# Editing an antibody Fv against a Nitrosomonadales TPR domain protein

The starting design was an antibody Fv set against several helices and their connecting loops on the target, an ancillary SecYEG translocon subunit/cell division coordinator CpoB TPR domain-containing protein from Nitrosomonadales (possibly a single domain of it). All structures and effects were computed, and none was confirmed by experiment. Numbering runs sequentially along each chain and follows no antibody scheme.

Target: MSAIASLQLANILAEEKNYEAALKLLEAPHDAGFEGLFSDLKGDVLVALGKKAEAKTAYENALLKLDMDGKYRSLTQQKLEALG

Starting design: VH: QVQLTESGPGLVAPSQSLSITCTVSGFSDIYYADHWVRQPPGKGLEWLVVILADDSKFYNSALKSRLSISKDNSKSQVFLKMNSLQTDDTAMYYCARQDDELYWGQGTTLTVSS VL: DIELTQSPATLSVTPGDSVSLSCRASQSVSSYLHWYQQKSHESPRLLIKYASELESGIPSRFSGSGSGTDFTLSINSVETEDFGMYFCQQDYGAKLTFGGGTKLEIK

Structure prediction before any mutation:
Amino acid sequence: MSAIASLQLANILAEEKNYEAALKLLEAPHDAGFEGLFSDLKGDVLVALGKKAEAKTAYENALLKLDMDGKYRSLTQQKLEALG
Amino acid sequence: QVQLTESGPGLVAPSQSLSITCTVSGFSDIYYADHWVRQPPGKGLEWLVVILADDSKFYNSALKSRLSISKDNSKSQVFLKMNSLQTDDTAMYYCARQDDELYWGQGTTLTVSS
Amino acid sequence: DIELTQSPATLSVTPGDSVSLSCRASQSVSSYLHWYQQKSHESPRLLIKYASELESGIPSRFSGSGSGTDFTLSINSVETEDFGMYFCQQDYGAKLTFGGGTKLEIK
Repeated sequence: MSAIASLQLANILAEEKNYEAALKLLEAPHDAGFEGLFSDLKGDVLVALGKKAEAKTAYENALLKLDMDGKYRSLTQQKLEALG
Repeated sequence: QVQLTESGPGLVAPSQSLSITCTVSGFSDIYYADHWVRQPPGKGLEWLVVILADDSKFYNSALKSRLSISKDNSKSQVFLKMNSLQTDDTAMYYCARQDDELYWGQGTTLTVSS
Repeated sequence: DIELTQSPATLSVTPGDSVSLSCRASQSVSSYLHWYQQKSHESPRLLIKYASELESGIPSRFSGSGSGTDFTLSINSVETEDFGMYFCQQDYGAKLTFGGGTKLEIK
């Protein structure tokens, strides 16, 4: 399955609150060019599961991998800051 | 710090319903999950149900038809209800809050007996 | 649903012995596997979190290893206060699972 297809499926699963299945997809091997987006969504899933420390790590990794001028970086930063 | 206290009926007759309240104090985070877990005398721990901060609920598949969970955030309380009690539902009942780690209450004993 | 199988069911040892307890998951739980000690009439006490991280205040003779499906709790030089029940617990998703336990008892 392509990284784009896996990310789309993981997002659908997370929206359906199927967090275990979403987490499995997000932890599976994927194209390194998509690591930022995978880590960002993984952070969201971990927040929903009450795993704040792991969510912080995922968001920090996302910020490391997302394009500096990308429109998603700002949102990820806000989510990380909301965790405290 | 974080404290959880279970309050329940202690003794109930078969076929009746259980209602147990968990009161949580010393907690200020909004990112958590609240679980109910039971332990029959001399046996292992059996997970029952969870309610997430977003109100999503997940149940032990074998017990789902008899379980419900709800919460009152204004009182920092989580409620377990279990219908159609039988003698093998006799156990220590714990609430546990997941905030990265599980924080356990002291438990409350339920005895189901005629 | 994820099942956790602990072995052995009972370990009988003399204080000073070193022991290893096994926990096997029916599917990968990544590193979302935690170890608890439970003494009679007490709530479970966390020992190891995320497979290998020692909880604050737990003696360093306890250690954990593994990831995915196979996990081990090790106790180096068992002390008399270590006798009791040991459970593994997973929280990969929203549902929790507990292992059946290993009883550590004095020989």

Heavy CDR-H3 lay along target G50 to A53, where a loop enters a helix. CDR-H1 reached target V47, K52 and L83, and CDR-H2 met K17 and Y19. The light chain covered target K51, E54 and the helical face from E20 to E27. Each design below was built on and compared with the incumbent, the best design up to that point.

## 1. Heavy Q98M

Heavy Q98, in CDR-H3, only grazed target L49, G50 and K51. Methionine increased predicted affinity, and this design became the incumbent. M98 rested against G50, suggesting that a flexible, nonpolar side chain suited this stretch of loop better than an amide.

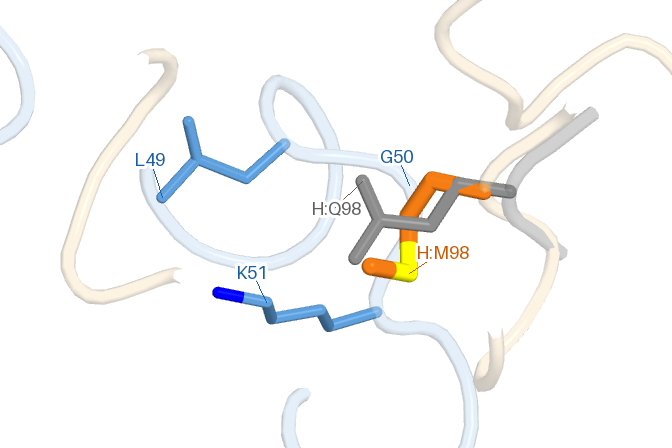
Heavy Q98M beside target L49, G50 and K51, with the old side chain gray, the new one orange and target residues blue. These views use one predicted model apiece and draw its polar contacts as dashes; the text goes by what most predictions agree on, which may be fewer bonds.

## 2. Heavy D54N

In CDR-H2, heavy D54 formed a salt bridge with target K17 and a hydrogen bond to Y19. With asparagine, predicted affinity was essentially unchanged, and the incumbent stayed. N54 gave up the salt bridge but kept the hydrogen bond, so the charge appeared dispensable, although contacts also shifted elsewhere.

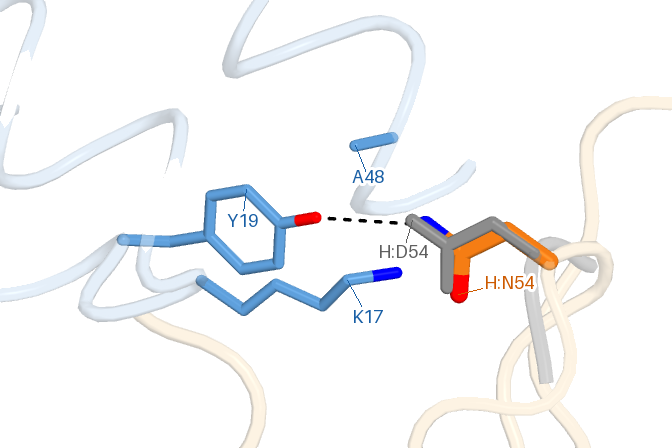
Heavy D54N with target K17, Y19 and A48.

## 3. Heavy D29I

Heavy D29, in CDR-H1, was salt-bridged to target K52. The isoleucine design scored below the incumbent. I29 found no lasting partner, heavy Y31 and M98 lost their packing, and light E53 came near the like-charged target E54. The salt bridge may have helped position the surrounding interface.

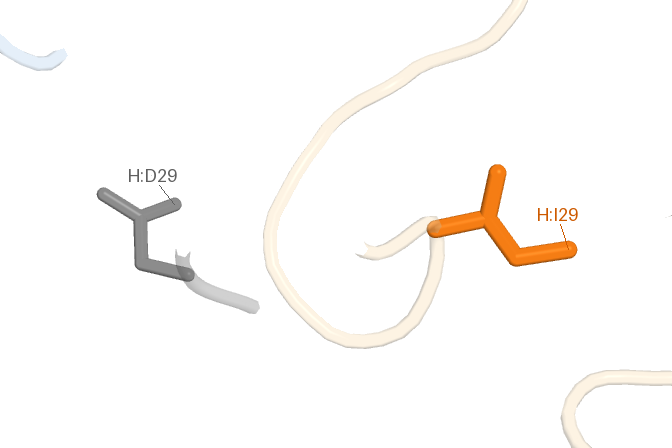
Heavy D29I, with the old binder laid onto the new pose and no target residue near enough to draw.

## 4. Heavy L52R

Heavy L52, in CDR-H2, leaned against target Y19. Arginine had a strongly negative predicted effect. R52 still contacted Y19, but light Q27 and Y92 lost touch with target E20. A long, charged side chain probably fitted poorly where a compact, nonpolar one had sat.

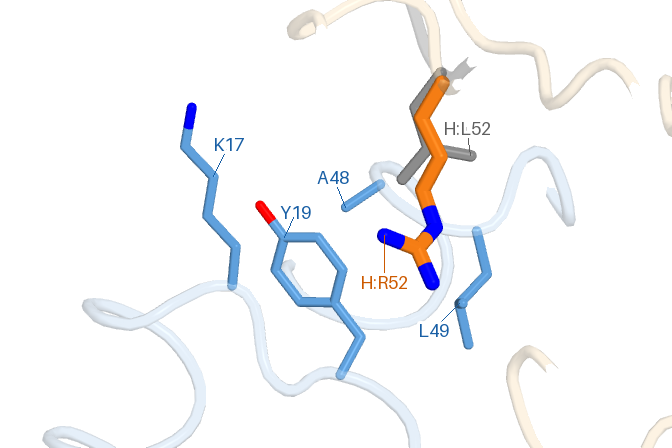
Heavy L52R among target K17, Y19, A48 and L49.

## 5. Heavy Y31D

The ring of heavy Y31, in CDR-H1, covered target V47 and L83. Predicted affinity decreased with aspartate. D31 lay against target K52 instead, and heavy D99 gained a salt bridge to that lysine. These gains apparently did not repay the loss of an aromatic ring from the hydrophobic patch.

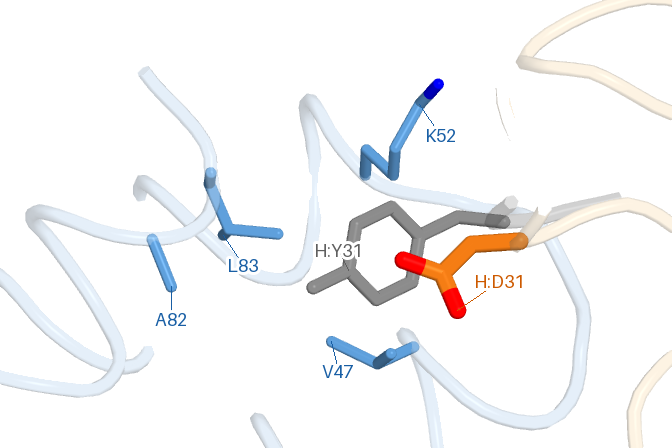
Heavy Y31D with target V47, K52, A82 and L83.

## 6. Light D91Y

Light D91, in CDR-L3, held target K51 through packing, a salt bridge and a backbone hydrogen bond. The tyrosine design ranked worse. Y91 kept the packing and backbone bond and added a hydrogen bond to target E54, but the salt bridge was gone. A short acid seemed the better partner for K51.

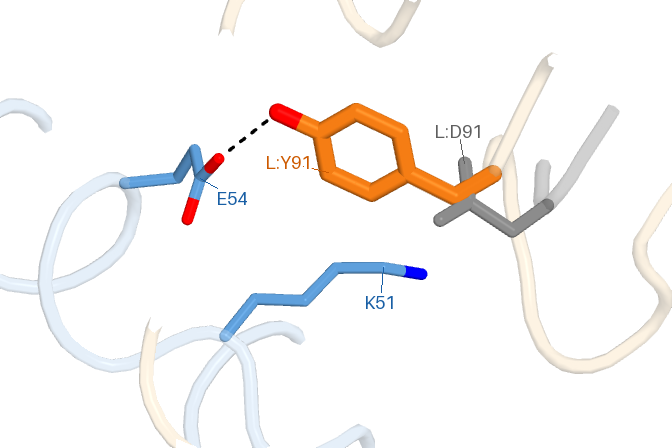
Light D91Y with target K51 and E54.

## 7. Heavy Y31Q and heavy L52S

These edits replaced heavy Y31, which lay on target V47 and L83, and heavy L52, which lay on Y19. Together they scored far below the incumbent. Q31 contacted V47 and K52 but not L83, while S52 merely brushed target A48. A new backbone hydrogen bond between heavy A53 and A48 did not rescue the design. Lost hydrophobic contact was a plausible cause, though neither edit was tested alone.

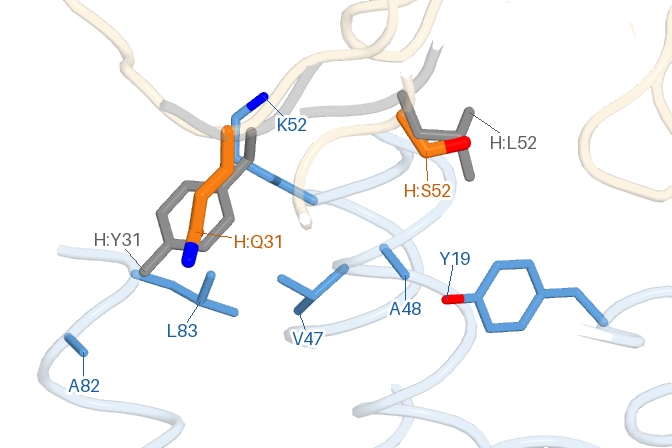
Heavy Y31Q and L52S with target Y19, V47, A48, K52, A82 and L83.

## 8. Heavy D54G

Glycine removed the side chain linking heavy D54 to target K17 and Y19. Predicted affinity decreased sharply. G54 made no stable contact, and heavy M98 left target G50. Since asparagine had been tolerated, the Y19 hydrogen bond probably mattered more than the charge, although glycine may also have loosened the loop.

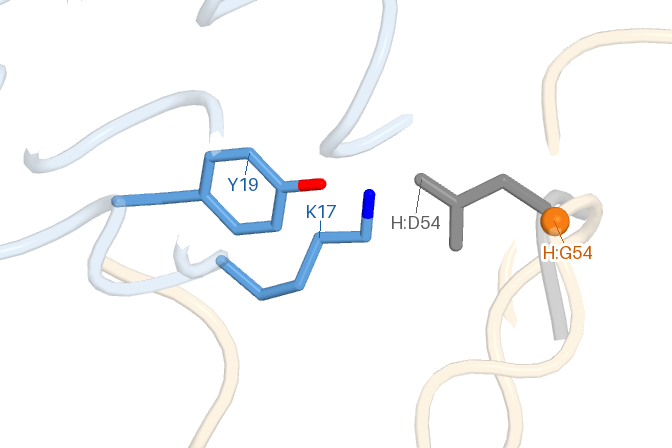
Heavy D54G with target K17 and Y19.

## 9. Heavy D99Q and heavy D100Q

In CDR-H3, heavy D99 lightly touched target G50, while heavy D100 hydrogen-bonded to the backbone of G50, K52 and A53 and nestled against the last two. The double glutamine design ranked much worse. It could not be placed reliably on the target. Aspartate is well suited to accepting backbone hydrogen bonds at the start of a helix, which may explain the loss, but the two edits were not separated.

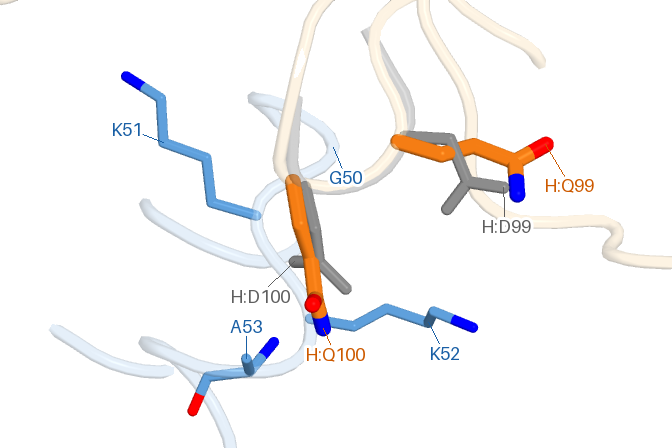
Heavy D99Q and D100Q laid onto the earlier design's pose, with target G50, K51, K52 and A53.

## 10. Light D91E

Glutamate lengthened light D91, the salt-bridge partner of target K51, by one carbon. The predicted effect was strongly negative. The binding pose became uncertain, leaving no contacts to interpret. Because the charge was retained, this position seemed to depend on side-chain geometry.

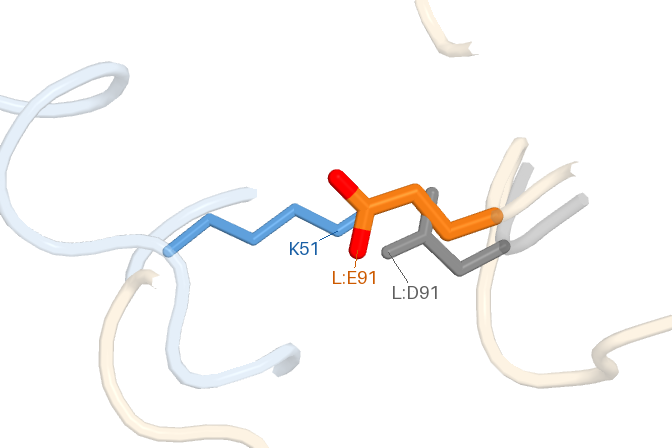
Light D91E with target K51.

## 11. Heavy Y31M

Methionine replaced heavy Y31 over target V47 and L83. This design scored below the incumbent. M31 touched both residues, so the contacts alone did not explain the decline. Tyrosine's broad, rigid ring or its hydroxyl may have offered something that a flexible hydrophobic chain could not.

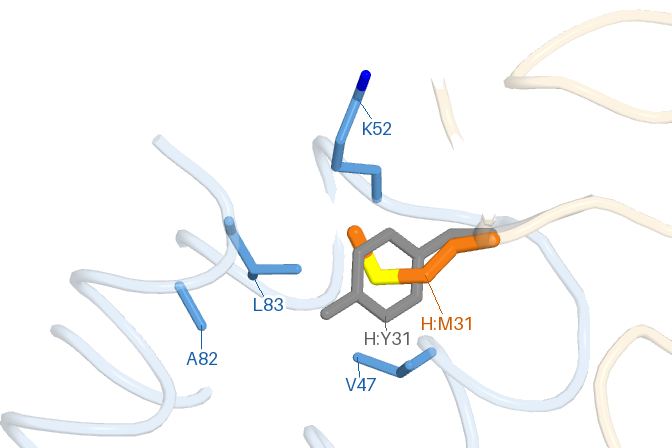
Heavy Y31M with target V47, K52, A82 and L83.

## 12. Light Y50H

Light Y50, in CDR-L2, rested against target E54. The predicted effect of histidine was positive, and this design became the incumbent, carrying heavy Q98M with it. H50 kept the contact and added a hydrogen bond to E54. The smaller ring probably placed a donor where the carboxylate could accept it.

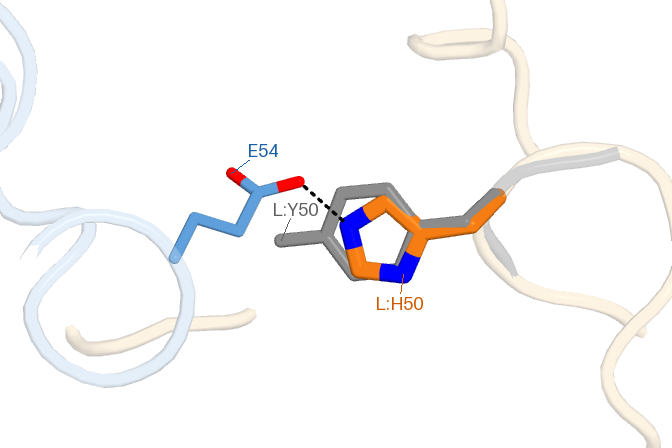
Light Y50H with target E54.

## 13. Heavy D54L and light G93A

Heavy D54 was bonded to target K17 and Y19, while light G93, in CDR-L3, skimmed E20, L49 and K51. With leucine and alanine in their places, the design ranked far worse. No dependable pose emerged. Leucine cannot make the side-chain hydrogen bond to Y19, which fitted the earlier results, but the alanine's share remained unknown.

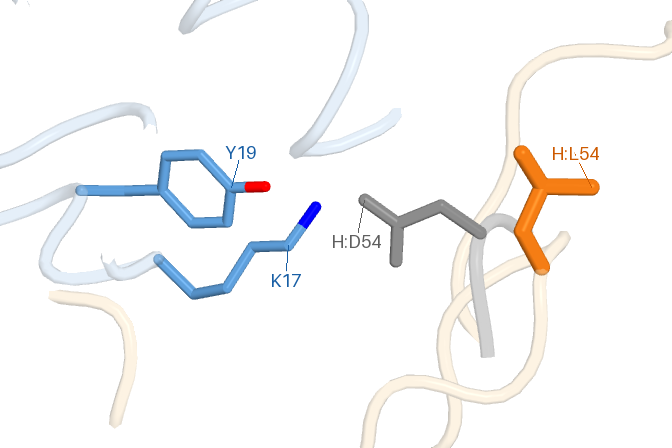
Heavy D54L laid onto the earlier design's pose, with target K17 and Y19.

## 14. Heavy D54W

Tryptophan took the place of heavy D54 beside target K17 and Y19. Predicted affinity decreased steeply. The placement of the Fv was again uncertain. Across the variants here, the site appeared to need a small polar side chain able to bond with Y19.

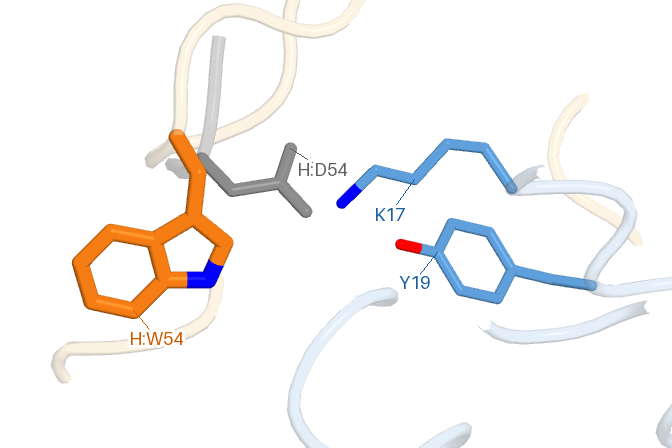
Heavy D54W laid onto the earlier design's pose, with target K17 and Y19.

## 15. Heavy D99E and heavy D100T

In the current incumbent, heavy D99 and D100 both formed salt bridges with target K52, and D100 retained its bonds to the backbone of G50, K52 and A53. The glutamate and threonine pair scored well below it. E99 made a backbone hydrogen bond with K52, but the salt bridges vanished and T100 only brushed K52 and A53. Light D91 also came near the like-charged target E54. Loss of the D100 network was a likely cause, although neither edit was isolated.

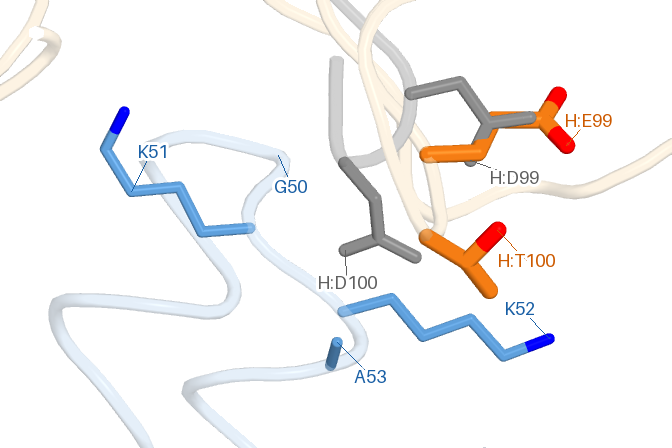
Heavy D99E and D100T with target G50, K51, K52 and A53.

## 16. Heavy Y32H and light S31K

Heavy Y32, in CDR-H1, made glancing contact with target G50, and light S31, in CDR-L1, had no consistent partner. Histidine and lysine together increased predicted affinity, and both were kept. H32 remained marginal, K31 stayed clear of the target, and light H50 lost its hydrogen bond to target E54. The contacts did not explain the gain, and neither edit could be credited alone.

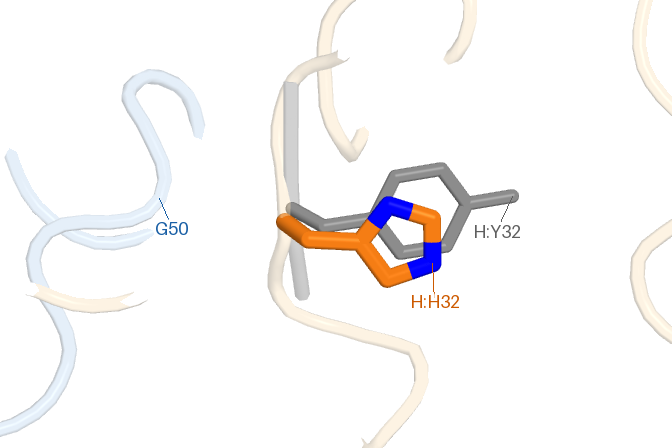
Heavy Y32H with target G50.

## The final design and what the target favors

Design 16 was the best overall. It carried heavy Y32H and Q98M with light S31K and Y50H, ranked far better than the start and had a confidently predicted interface.

Final design: VH: QVQLTESGPGLVAPSQSLSITCTVSGFSDIYHADHWVRQPPGKGLEWLVVILADDSKFYNSALKSRLSISKDNSKSQVFLKMNSLQTDDTAMYYCARMDDELYWGQGTTLTVSS VL: DIELTQSPATLSVTPGDSVSLSCRASQSVSKYLHWYQQKSHESPRLLIKHASELESGIPSRFSGSGSGTDFTLSINSVETEDFGMYFCQQDYGAKLTFGGGTKLEIK

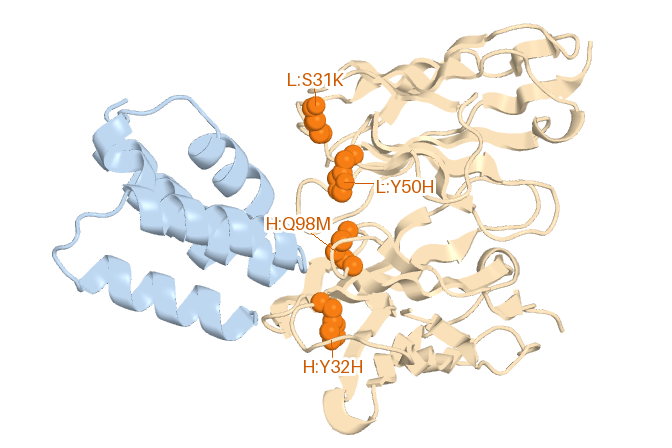
The final complex, with the target pale blue, the binder pale orange and side chains that differ from the start shown as orange spheres.

The predictions favored short acids around the target's G50 to A53 segment: heavy D100 on its backbone, light D91 at K51 and heavy D29 at K52. They preferred tyrosine at heavy 31 over target V47 and L83, leucine at heavy 52 against Y19, and methionine at heavy 98 against G50. Heavy 54 accepted aspartate or asparagine as a hydrogen-bond partner for Y19. Histidine was preferred to tyrosine at light 50 near target E54, though its hydrogen bond did not persist. Light Y32 and Y92 covered target K51, E54 and the E20 to E27 face but were never varied.

The predictions disfavored lengthening light D91, replacing heavy D99 and D100 together, and removing the acid at heavy 29. They also ran against a charged residue at heavy 31 or 52, methionine in place of heavy Y31, and glycine or a bulky hydrophobic residue at heavy 54.